Client: One tyrosine on my target, a family I36 peptidase inhibitor from Actinomycetes, is ringed by heavy-chain side chains of my antibody Fv.

The target: MTSRILRVAATAGAAVALTAAGGLTATPASAASCYASGGNLYCGNDYNAGVYKFARFSNPSTGNPEGPIDRLHSTHSYFKCWKNGVRHGGGNTVWYYTYGDVSGAWGYVPASQVHTPTGSDPFPGVNIC

The starting Fv: VH: EVQLQQSGAEIVRSGASVKLSCAASGFISENFRDHWVKQRPEQGLEWIGWINPLLRKTAYAPKFQGKATMTADTSSNTAYLQLSRLTSEDTAVYFCNGITYNPGGYMYTYWGQGTTLTVSS VL: DVLMTQTPLSLPVSLGDQASISCRSSQSLLLNPNINMLEWYLQKPGQSPKLLIYKATNRYSGVPDRFSGSGSGTDFTLKISRVEAEDLGVYYCFQRLHPVQTFGGGTKLEIK

Predicted structure:
């Protein structure tokens, strides 16, 4: 099981989280709170999370493994939409579509590497791709 | 086809700031990045950073944080590199380099002609 | 930062020779087991750099097939099977896998 820190408090990536300014709180060490805006998800993610061309780990026609085409270096990212793909290690089929940090490729990140609260995938208010 | 046109040569006093431009002609996509590269006289290439003008996402080499600021104007398809507190170390040619990938993973790349910056004492 | 070490610094050749340029990175450039984020550029005097090879082995559009890239992980090679006058200049390797992207120090290909 991938270790994910889900702590709800203002974070360094939460310069946009001015809404938490009702009192000064210590920024948690984990990613900022997730929120949906305009049908998009803004949420923390694992450093070096794999971005895949298709929401899967292997070619279903050949059985050949498929590796990521990009990676996330930022740990708080913008995800444009979600879709169902292959079940991943997070135990659901939800994948989020985003812009990769290595080469700028658009692709899918398994929800297991996105810091959505437990049981909240697909995140409410996020568009289906 | 994308073409990149950079602003003309600059001679600027030490301690001042300068803003260099890189105008793209043609369509730029959501994955397009404009990279900036520095080359001091008779020296190698140094990567400054990249900007995605449509998403306003950036990355900088640590050496250039606080020195360089990348911005873009999407209405004119122009990227900018601002350099502050100029010293003789900033005398160089500055290139912009536009990069995108198609869905098949093929790379497309475009170089501006370079802008020569001379920092005078 | 990922250090990119090129050898040799200068490579004198005769036209028609084979040429081989090495690039070693201080960290792996594998995006995944099959893809290395390593590029080769040529810069001629007074010109912008030109992309030759991307993802370690892919020739860029319009690059002659006498150029080939090989290697994986940390060790990479650019080969020119028959050097022509238009190939003279400074060659740079470049990595873009890691967040701070870095060039090698350059290799000057010149007539002996």
């Amino acid at each position: 099981m991938t270790s994910r820190i889900l702590r709800v408090a203002a974070t360094a990536g939460a310069a946009v989280a001015l809404t938490a300014a009702g009192g000064l709180t210590a920024t948690p060490a984990s990613a900022a709170s997730c929120y949906a805006s305009g049908g998009n998800l803004y949420c923390g993610n694992d450093y070096n999370a794999g971005v895949y061309k298709f929401a899967r780990f292997s070619n279903p026609s050949t059985g050949n493994p498929e590796g990521p085409i990009d990676r996330l270096h930022s740990t708080h990212s913008y995800f444009k939409c979600w879709k169902n793909g292959v079940r991943h290690g997070g135990g659901n089929t939800v994948w989020y579509y985003t812009y990769g940090d290595v080469s700028g490729a658009w692709g899918y990140v398994p929800a297991s590497q996105v810091h959505t609260p437990t049981g909240s995938d697909p995140f409410p208010g996020v568009n289906i791709c | 086809e994308v073409q990149l046109q950079q602003s003309g040569a600059e001679i600027v006093r030490s301690g001042a700031s300068v803003k260099l431009s890189c105008a793209a002609s043609g369509f730029i996509s959501e994955n397009f990045r404009d990279h900036w590269v520095k080359q001091r006289p008779e020296q190698g290439l140094e990567w400054i950073g990249w900007i995605n003008p449509l998403l306003r996402k950036t990355a900088y080499a640590p050496k250039f944080q606080g020195k360089a600021t990348m911005t873009a104007d999407t209405s004119s398809n122009t990227a900018y590199l601002q350099l502050s507190r100029l010293t003789s170390e900033d005398t160089a040619v500055y290139f912009c380099n536009g990069i995108t990938y198609n869905p098949g993973g093929y790379m497309y790349t475009y170089w501006g002609q370079g802008t020569t910056l001379t920092v005078s004492s | 930062d990922v250090l990119m070490t090129q050898t040799p610094l200068s490579l004198p050749v005769s036209l028609g020779d084979q040429a081989s340029i090495s690039c070693r990175s201080s960290q792996s450039l594998l995006l995944n087991p099959n893809i290395n984020m390593l590029e080769w550029y040529l810069q001629k005097p007074g010109q912008s750099p030109k992309l030759l090879i991307y993802k370690a082995t892919n020739r860029y559009s319009g690059v002659p097939d006498r150029f080939s890239g090989s290697g994986s992980g940390t060790d990479f090679t650019l080969k020119i099977s028959r050097v022509e006058a238009e190939d003279l200049g400074v060659y740079y390797c470049f990595q873009r896998l890691h967040p701070v992207q870095t060039f090698g120090g350059g290799t000057k290909l010149e007539i002996k």

Consultant: That is Tyr99. Target residues carry no prefix, H: and L: mark the antibody chains, and numbering is sequential along each. Every structure and outcome here is computed, not measured. We compare each variant with the template, the best design so far.

Client: H:Tyr101 rests against Ser103. Would H:Tyr101→Phe count as maturing the predicted affinity?

Consultant: No, it erodes it sharply. Phenylalanine still meets Ser103, while H:Trp50 loses Tyr99. The contacts don't explain why removing a hydroxyl costs so much.

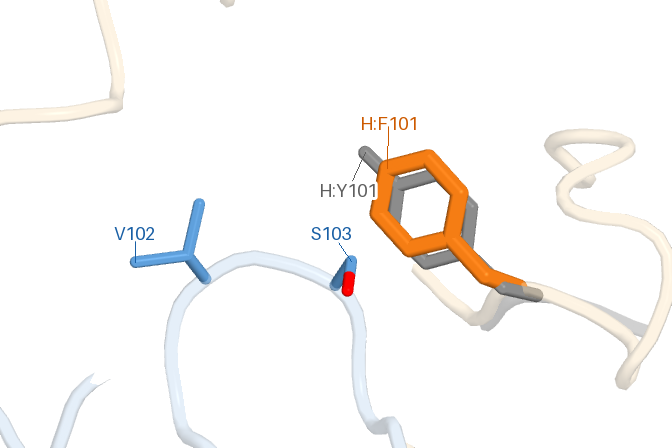
H:Tyr101→Phe beside Val102 and Ser103, with the old side chain gray, the new one orange and target residues blue. Throughout, dashed lines are the polar contacts of just the one model drawn; the text goes by what most predictions agree on, which may be fewer bonds.

Client: L:Ile35 grazes Pro68. How does predicted binding shift with L:Ile35→Trp?

Consultant: It hardly shifts, so the template stays. The indole reaches Ile69, apparently for little net benefit.

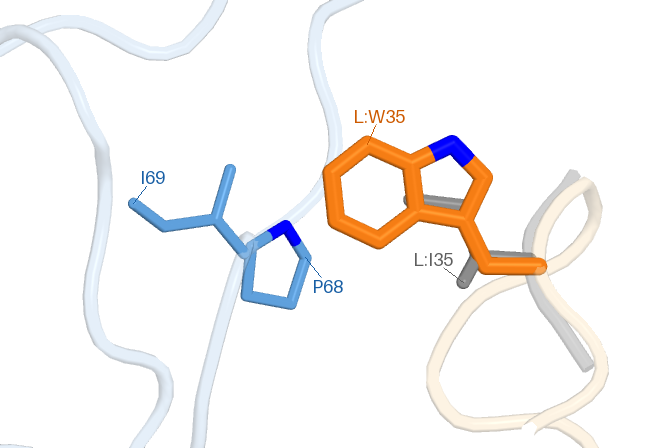
L:Ile35→Trp near Pro68 and Ile69.

Client: H:Arg33 hydrogen-bonds to Tyr99 and the backbone from Gly100 to Val102, H:Pro103 bonds through its backbone to Lys53, and L:Pro99 lies against His73. After H:Arg33→Ser/H:Pro103→Leu/L:Pro99→Leu, does the modelled antibody attach better?

Consultant: No, far less well, and no reliable pose emerges. Serine is probably too short to replace arginine's network, though any of the substitutions could contribute.

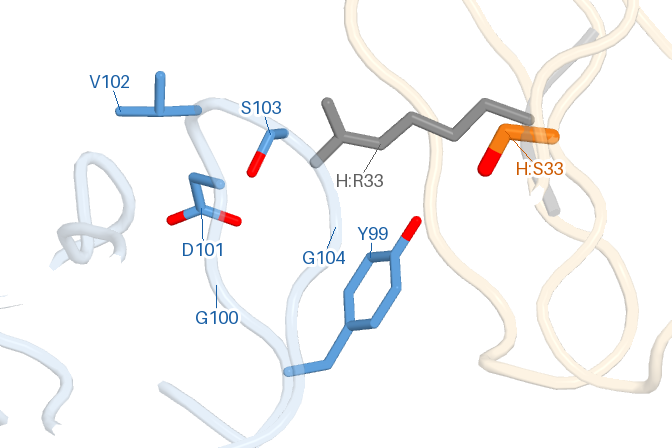
H:Arg33→Ser overlaid on the earlier pose, beside the target stretch from Tyr99 to Gly104.

Client: H:Phe32 brushes Tyr99, while L:Leu97 touches Val102 and makes a backbone hydrogen bond to His73. Does H:Phe32→Leu/L:Leu97→Ile/L:Pro99→Asp undermine the template?

Consultant: Yes, severely in the prediction, leaving the placement uncertain. Adding a branch near the backbone and removing a proline may reshape CDR-L3, the loop facing His73.

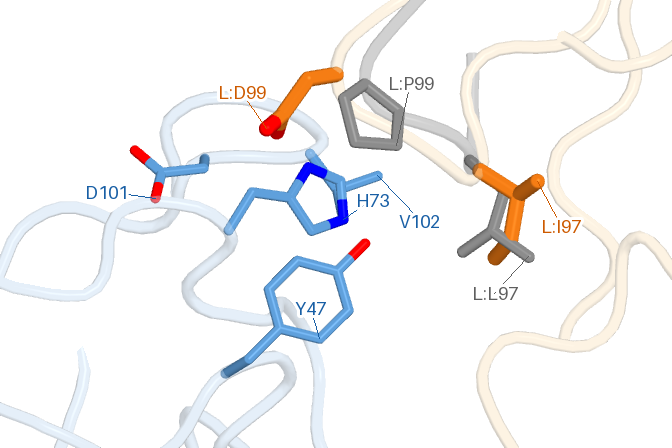
L:Pro99→Asp and L:Leu97→Ile overlaid on the earlier pose, near Tyr47, His73, Asp101 and Val102.

Client: Is predicted binding gained or reduced with L:Pro99→Gln alone, at that His73 contact?

Consultant: Reduced. Glutamine still touches His73, which suggests that proline offers something more, perhaps a stiffer loop.

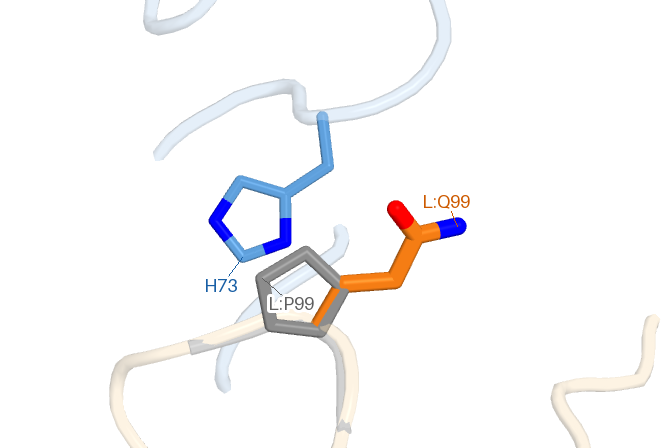
L:Pro99→Gln beside His73.

Client: L:Asn32, in CDR-L1, touches Gly67 and Pro68 and hydrogen-bonds to the latter's backbone. Good or bad for predicted binding: L:Asn32→Tyr?

Consultant: Good, and it becomes the template. Tyrosine lies along Glu66, Gly67, Pro68 and Ile69. The pose moves, bringing L:Pro99 onto Tyr47 and breaking the H:Glu30 salt bridge with Lys80. A broad ring covering this loop seems worth more than the lost polar bonds.

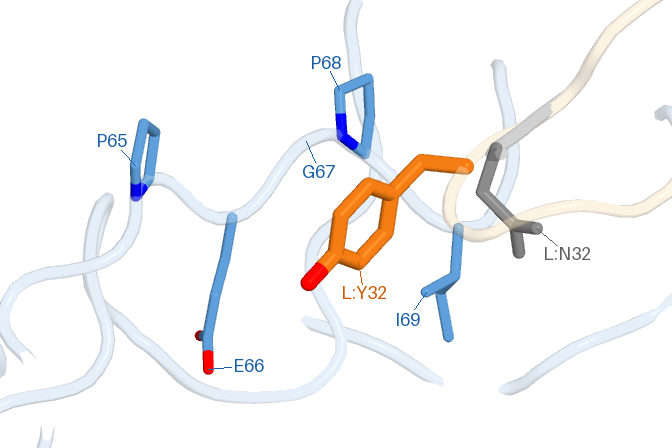
L:Asn32→Tyr along the target loop from Pro65 to Ile69.

Client: H:Leu55 now contacts Tyr78 and Tyr99. Would H:Leu55→Asn/L:Tyr32→Ile mature the predicted affinity?

Consultant: No, it falls steeply, with no dependable pose. Losing both a hydrophobic partner for the target's tyrosines and the ring over Pro68 is a plausible cause.

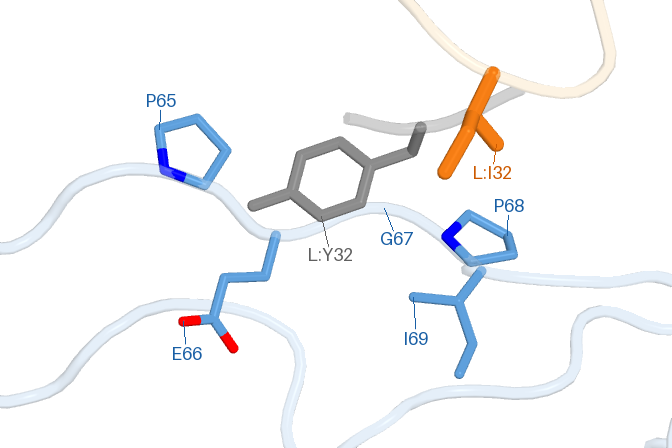
L:Tyr32→Ile by the stretch from Pro65 to Ile69.

Client: H:Thr58 skims Ser74, and H:Ala59 skims His73. Which way does modelled binding move with H:Thr58→Ser/H:Ala59→Met/L:Tyr32→Asp?

Consultant: Far downward. The pose changes, neither new heavy-chain residue holds a contact, and aspartate covers only Gly67 and Pro68. Its charge may also sit poorly near Glu66.

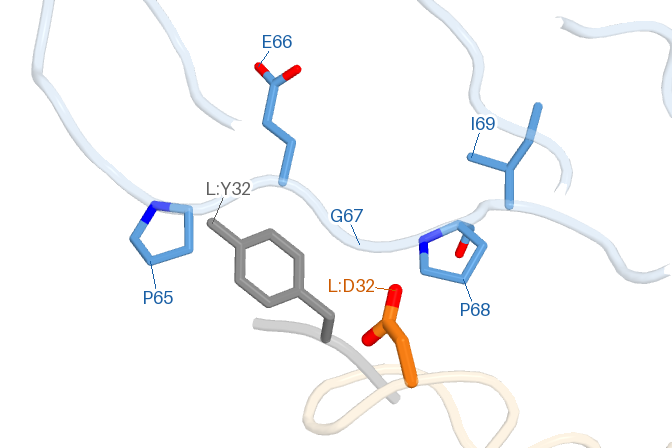
L:Tyr32→Asp facing Pro65 through Ile69.

Client: L:Leu31 lies on Ile69 and Asp70, and L:Pro99 now meets Tyr47, Asn48 and His73. Is attachment predicted to improve after L:Leu31→Ala/L:Tyr32→Phe/L:Pro99→Lys?

Consultant: No, it is much poorer, and the model finds no convincing placement. Phenylalanine keeps the ring, but with two other contact residues replaced, we can't say whether the hydroxyl matters.

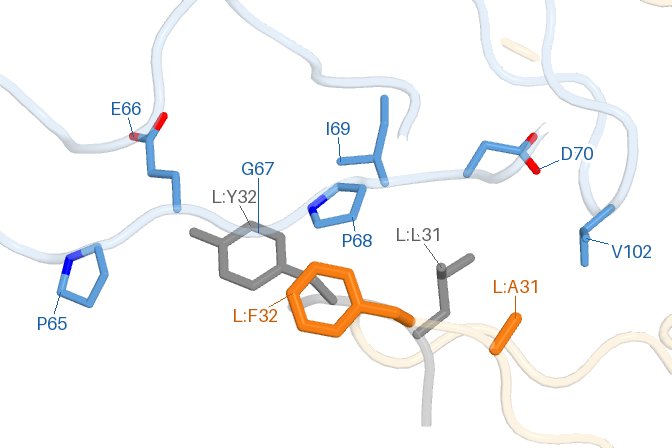
L:Tyr32→Phe and L:Leu31→Ala near Pro65 through Asp70, and Val102.

Client: H:Thr58 still skims Ser74, H:Tyr101 meets Ser103, and H:Pro103 now has no stable partner. Does H:Thr58→Ile/H:Tyr101→Phe/H:Pro103→Arg undermine the template?

Consultant: No, it is predicted to build on it, and all three carry forward. Their own contacts scarcely change, while L:Leu97 picks up Val102 and L:Leu31 releases Asp70. That leaves the gain unexplained. H:Tyr101→Phe alone did badly in the starting design, so context appears to matter.

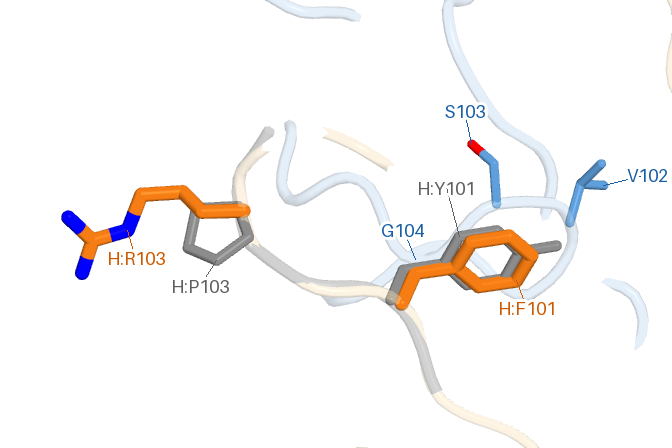
H:Tyr101→Phe and H:Pro103→Arg with Val102, Ser103 and Gly104.

Client: L:Val100, next to L:Pro99, just reaches Tyr47. Is predicted binding gained or reduced with L:Tyr32→Ser/L:Pro99→Val/L:Val100→Pro?

Consultant: Reduced. Valine keeps Tyr47 and His73, adding a backbone hydrogen bond to Tyr47, but the new proline has no lasting contact and serine only brushes Pro68. Uncovering that loop probably contributes.

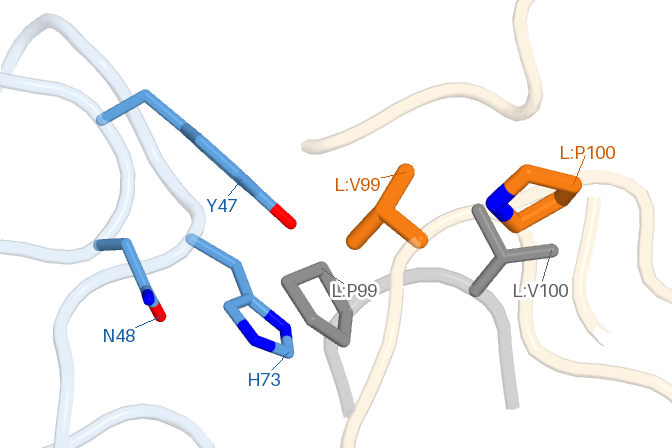
L:Pro99→Val and L:Val100→Pro near Tyr47, Asn48 and His73.

Client: H:Arg33 now lies against Asp101 and bonds to its backbone. Good or bad in the model: H:Arg33→Ser/L:Tyr32→Asn?

Consultant: Very bad. The pose moves, serine loses hold of the target, and asparagine hardly reaches Pro68. Shortening both side chains likely loosens each chain's grip.

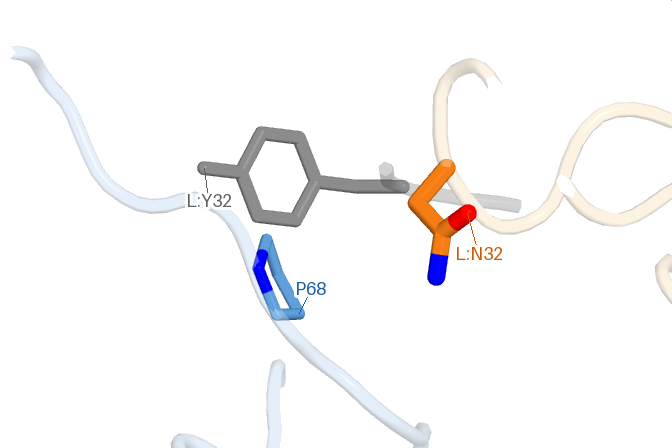
L:Tyr32→Asn beside Pro68.

Client: With H:Arg33 on Asp101, H:Leu55 on Tyr78 and Tyr99, and L:Leu31 on Ile69, would H:Arg33→Gln/H:Leu55→Val/L:Leu31→Asp mature the predicted affinity?

Consultant: No, it erodes it badly. In an altered pose, glutamine keeps the backbone bond, valine retains only Tyr78, and aspartate forms a salt bridge with Arg71. That new pair apparently can't repay the lost packing.

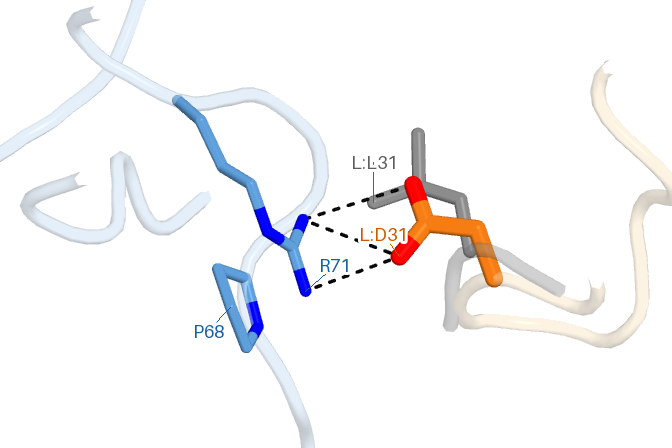
L:Leu31→Asp with Pro68 and Arg71.

Client: How does computed binding shift with L:Tyr32→Ser/L:Pro99→Ile, at the Pro68 loop and the Tyr47–His73 patch?

Consultant: Steeply downward. The antibody repositions, serine bonds to the Pro68 backbone, and isoleucine keeps His73 but trades Tyr47 and Asn48 for Leu18 and Thr19. Again, a hydrogen bond seems a poor exchange for the ring's coverage.

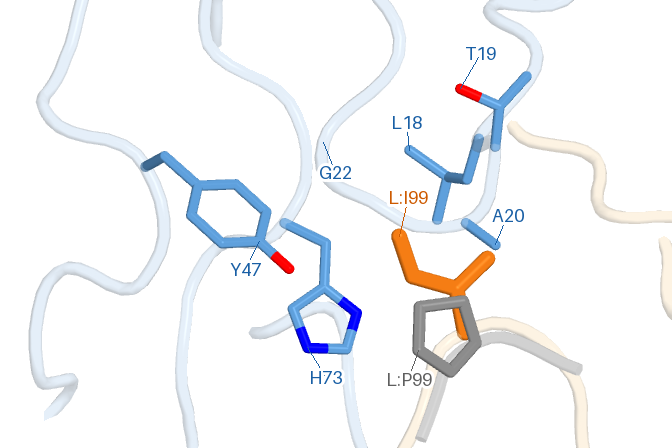
L:Pro99→Ile near Leu18, Thr19, Tyr47 and His73.

Client: H:Leu55 touches Tyr78 and Tyr99, while H:Thr100 in CDR-H3 has no consistent contact. After H:Leu55→His/H:Thr100→Trp, does the modelled antibody attach better?

Consultant: Yes, and this becomes the template. Histidine keeps both tyrosines and hydrogen-bonds to Tyr99. As the pose adjusts, H:Asn52 also bonds to Tyr99, and H:Arg33 forms a salt bridge with Asp101. A polar ring plausibly suits these aromatic partners, but tryptophan, though it has no steady contact, could help by shaping its loop.

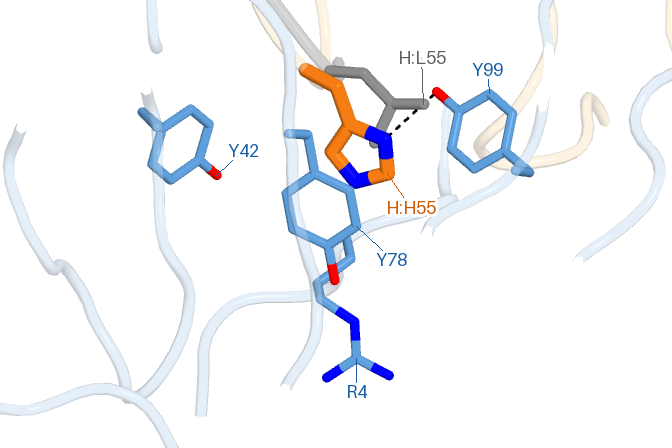
H:Leu55→His among Arg4, Tyr42, Tyr78 and Tyr99.

Client: Does H:Arg33→Lys/H:His55→Glu, at those Asp101 and Tyr99 contacts, undermine the template?

Consultant: Yes, heavily in the prediction. Lysine keeps the backbone bond without the salt bridge, and glutamate touches both tyrosines without the hydrogen bond. The pose slips, taking L:Tyr32 off Pro68 and Ile69. Positive charge alone may not replace arginine's forked tip, though glutamate could be responsible too.

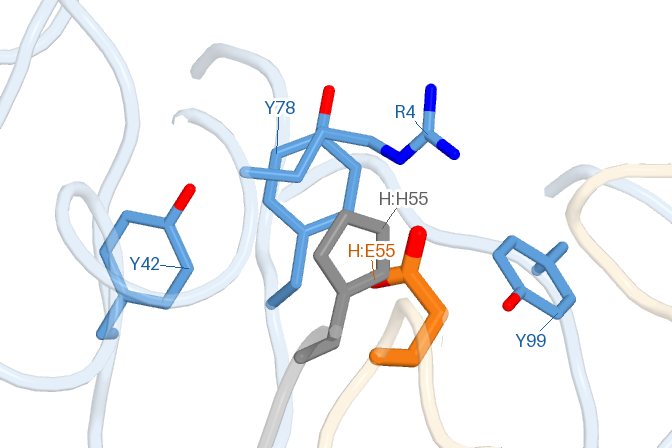
H:His55→Glu with Arg4, Tyr42, Tyr78 and Tyr99.

Client: H:Arg56 touches Leu18 and hydrogen-bonds to Tyr35, H:Ala59 skims His73, and L:Met37 meets Val102. Is predicted binding gained or reduced with H:Arg56→Ile/H:Ala59→Ser/L:Met37→Phe?

Consultant: Neither; it's about level, and the template stays. The pose shifts, isoleucine finds Leu6, serine still skims His73, and phenylalanine covers Val102 and Ser103. These positions may be tolerant, or gains and losses may cancel.

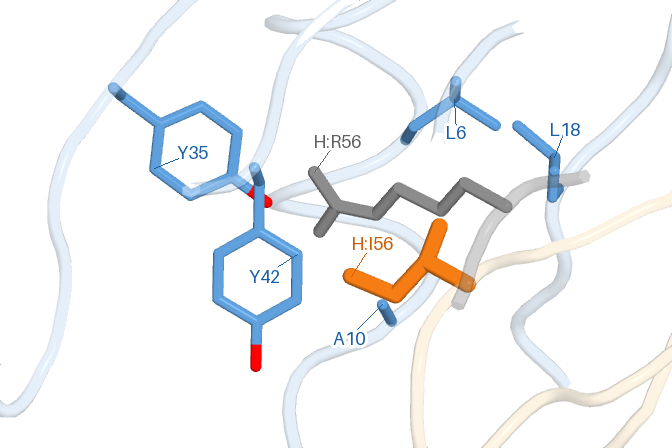
H:Arg56→Ile near Leu6, Leu18, Tyr35 and Tyr42.

Client: Which design comes out best?

Consultant: The one carrying H:Leu55→His/H:Thr58→Ile/H:Thr100→Trp/H:Tyr101→Phe/H:Pro103→Arg/L:Asn32→Tyr. It is predicted to bind far better than the start, with a confidently modelled interface.

Its sequence: VH: EVQLQQSGAEIVRSGASVKLSCAASGFISENFRDHWVKQRPEQGLEWIGWINPLHRKIAYAPKFQGKATMTADTSSNTAYLQLSRLTSEDTAVYFCNGIWFNRGGYMYTYWGQGTTLTVSS VL: DVLMTQTPLSLPVSLGDQASISCRSSQSLLLYPNINMLEWYLQKPGQSPKLLIYKATNRYSGVPDRFSGSGSGTDFTLKISRVEAEDLGVYYCFQRLHPVQTFGGGTKLEIK

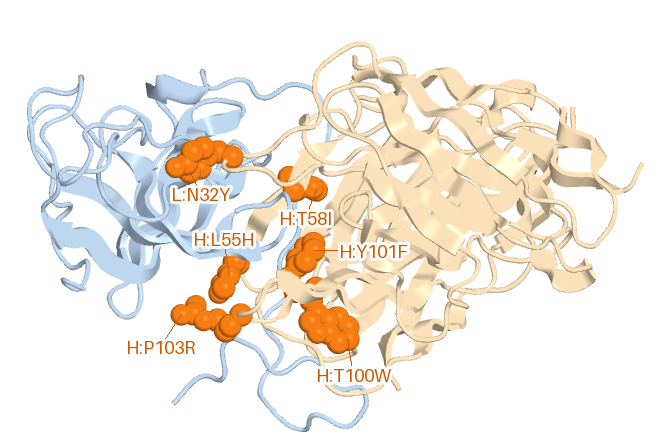
The final complex, with the target pale blue, the antibody pale orange and the substituted side chains as orange spheres.

Client: What does this target want from a binder?

Consultant: The predictions favor a broad ring along Glu66 to Ile69, supplied by L:Tyr32, the only gain traced to a single substitution. They favor positive partners for Asp101, in H:Arg33 and H:Lys57, and hydrogen-bond partners for Tyr99, in H:Asn52 and H:His55, whose ring also meets Tyr78. Nonpolar side chains cover Ile69 through L:Leu31, and Val102 through H:Phe101, L:Met37 and L:Leu97. Proline suits L:99, against Tyr47, Asn48 and His73.

They disfavor small residues at L:32, trading packing for an isolated polar bond, and replacing H:Arg33 or L:Pro99. Most of that evidence comes from combined substitutions, so it is firmer about the overall pattern than about any one position.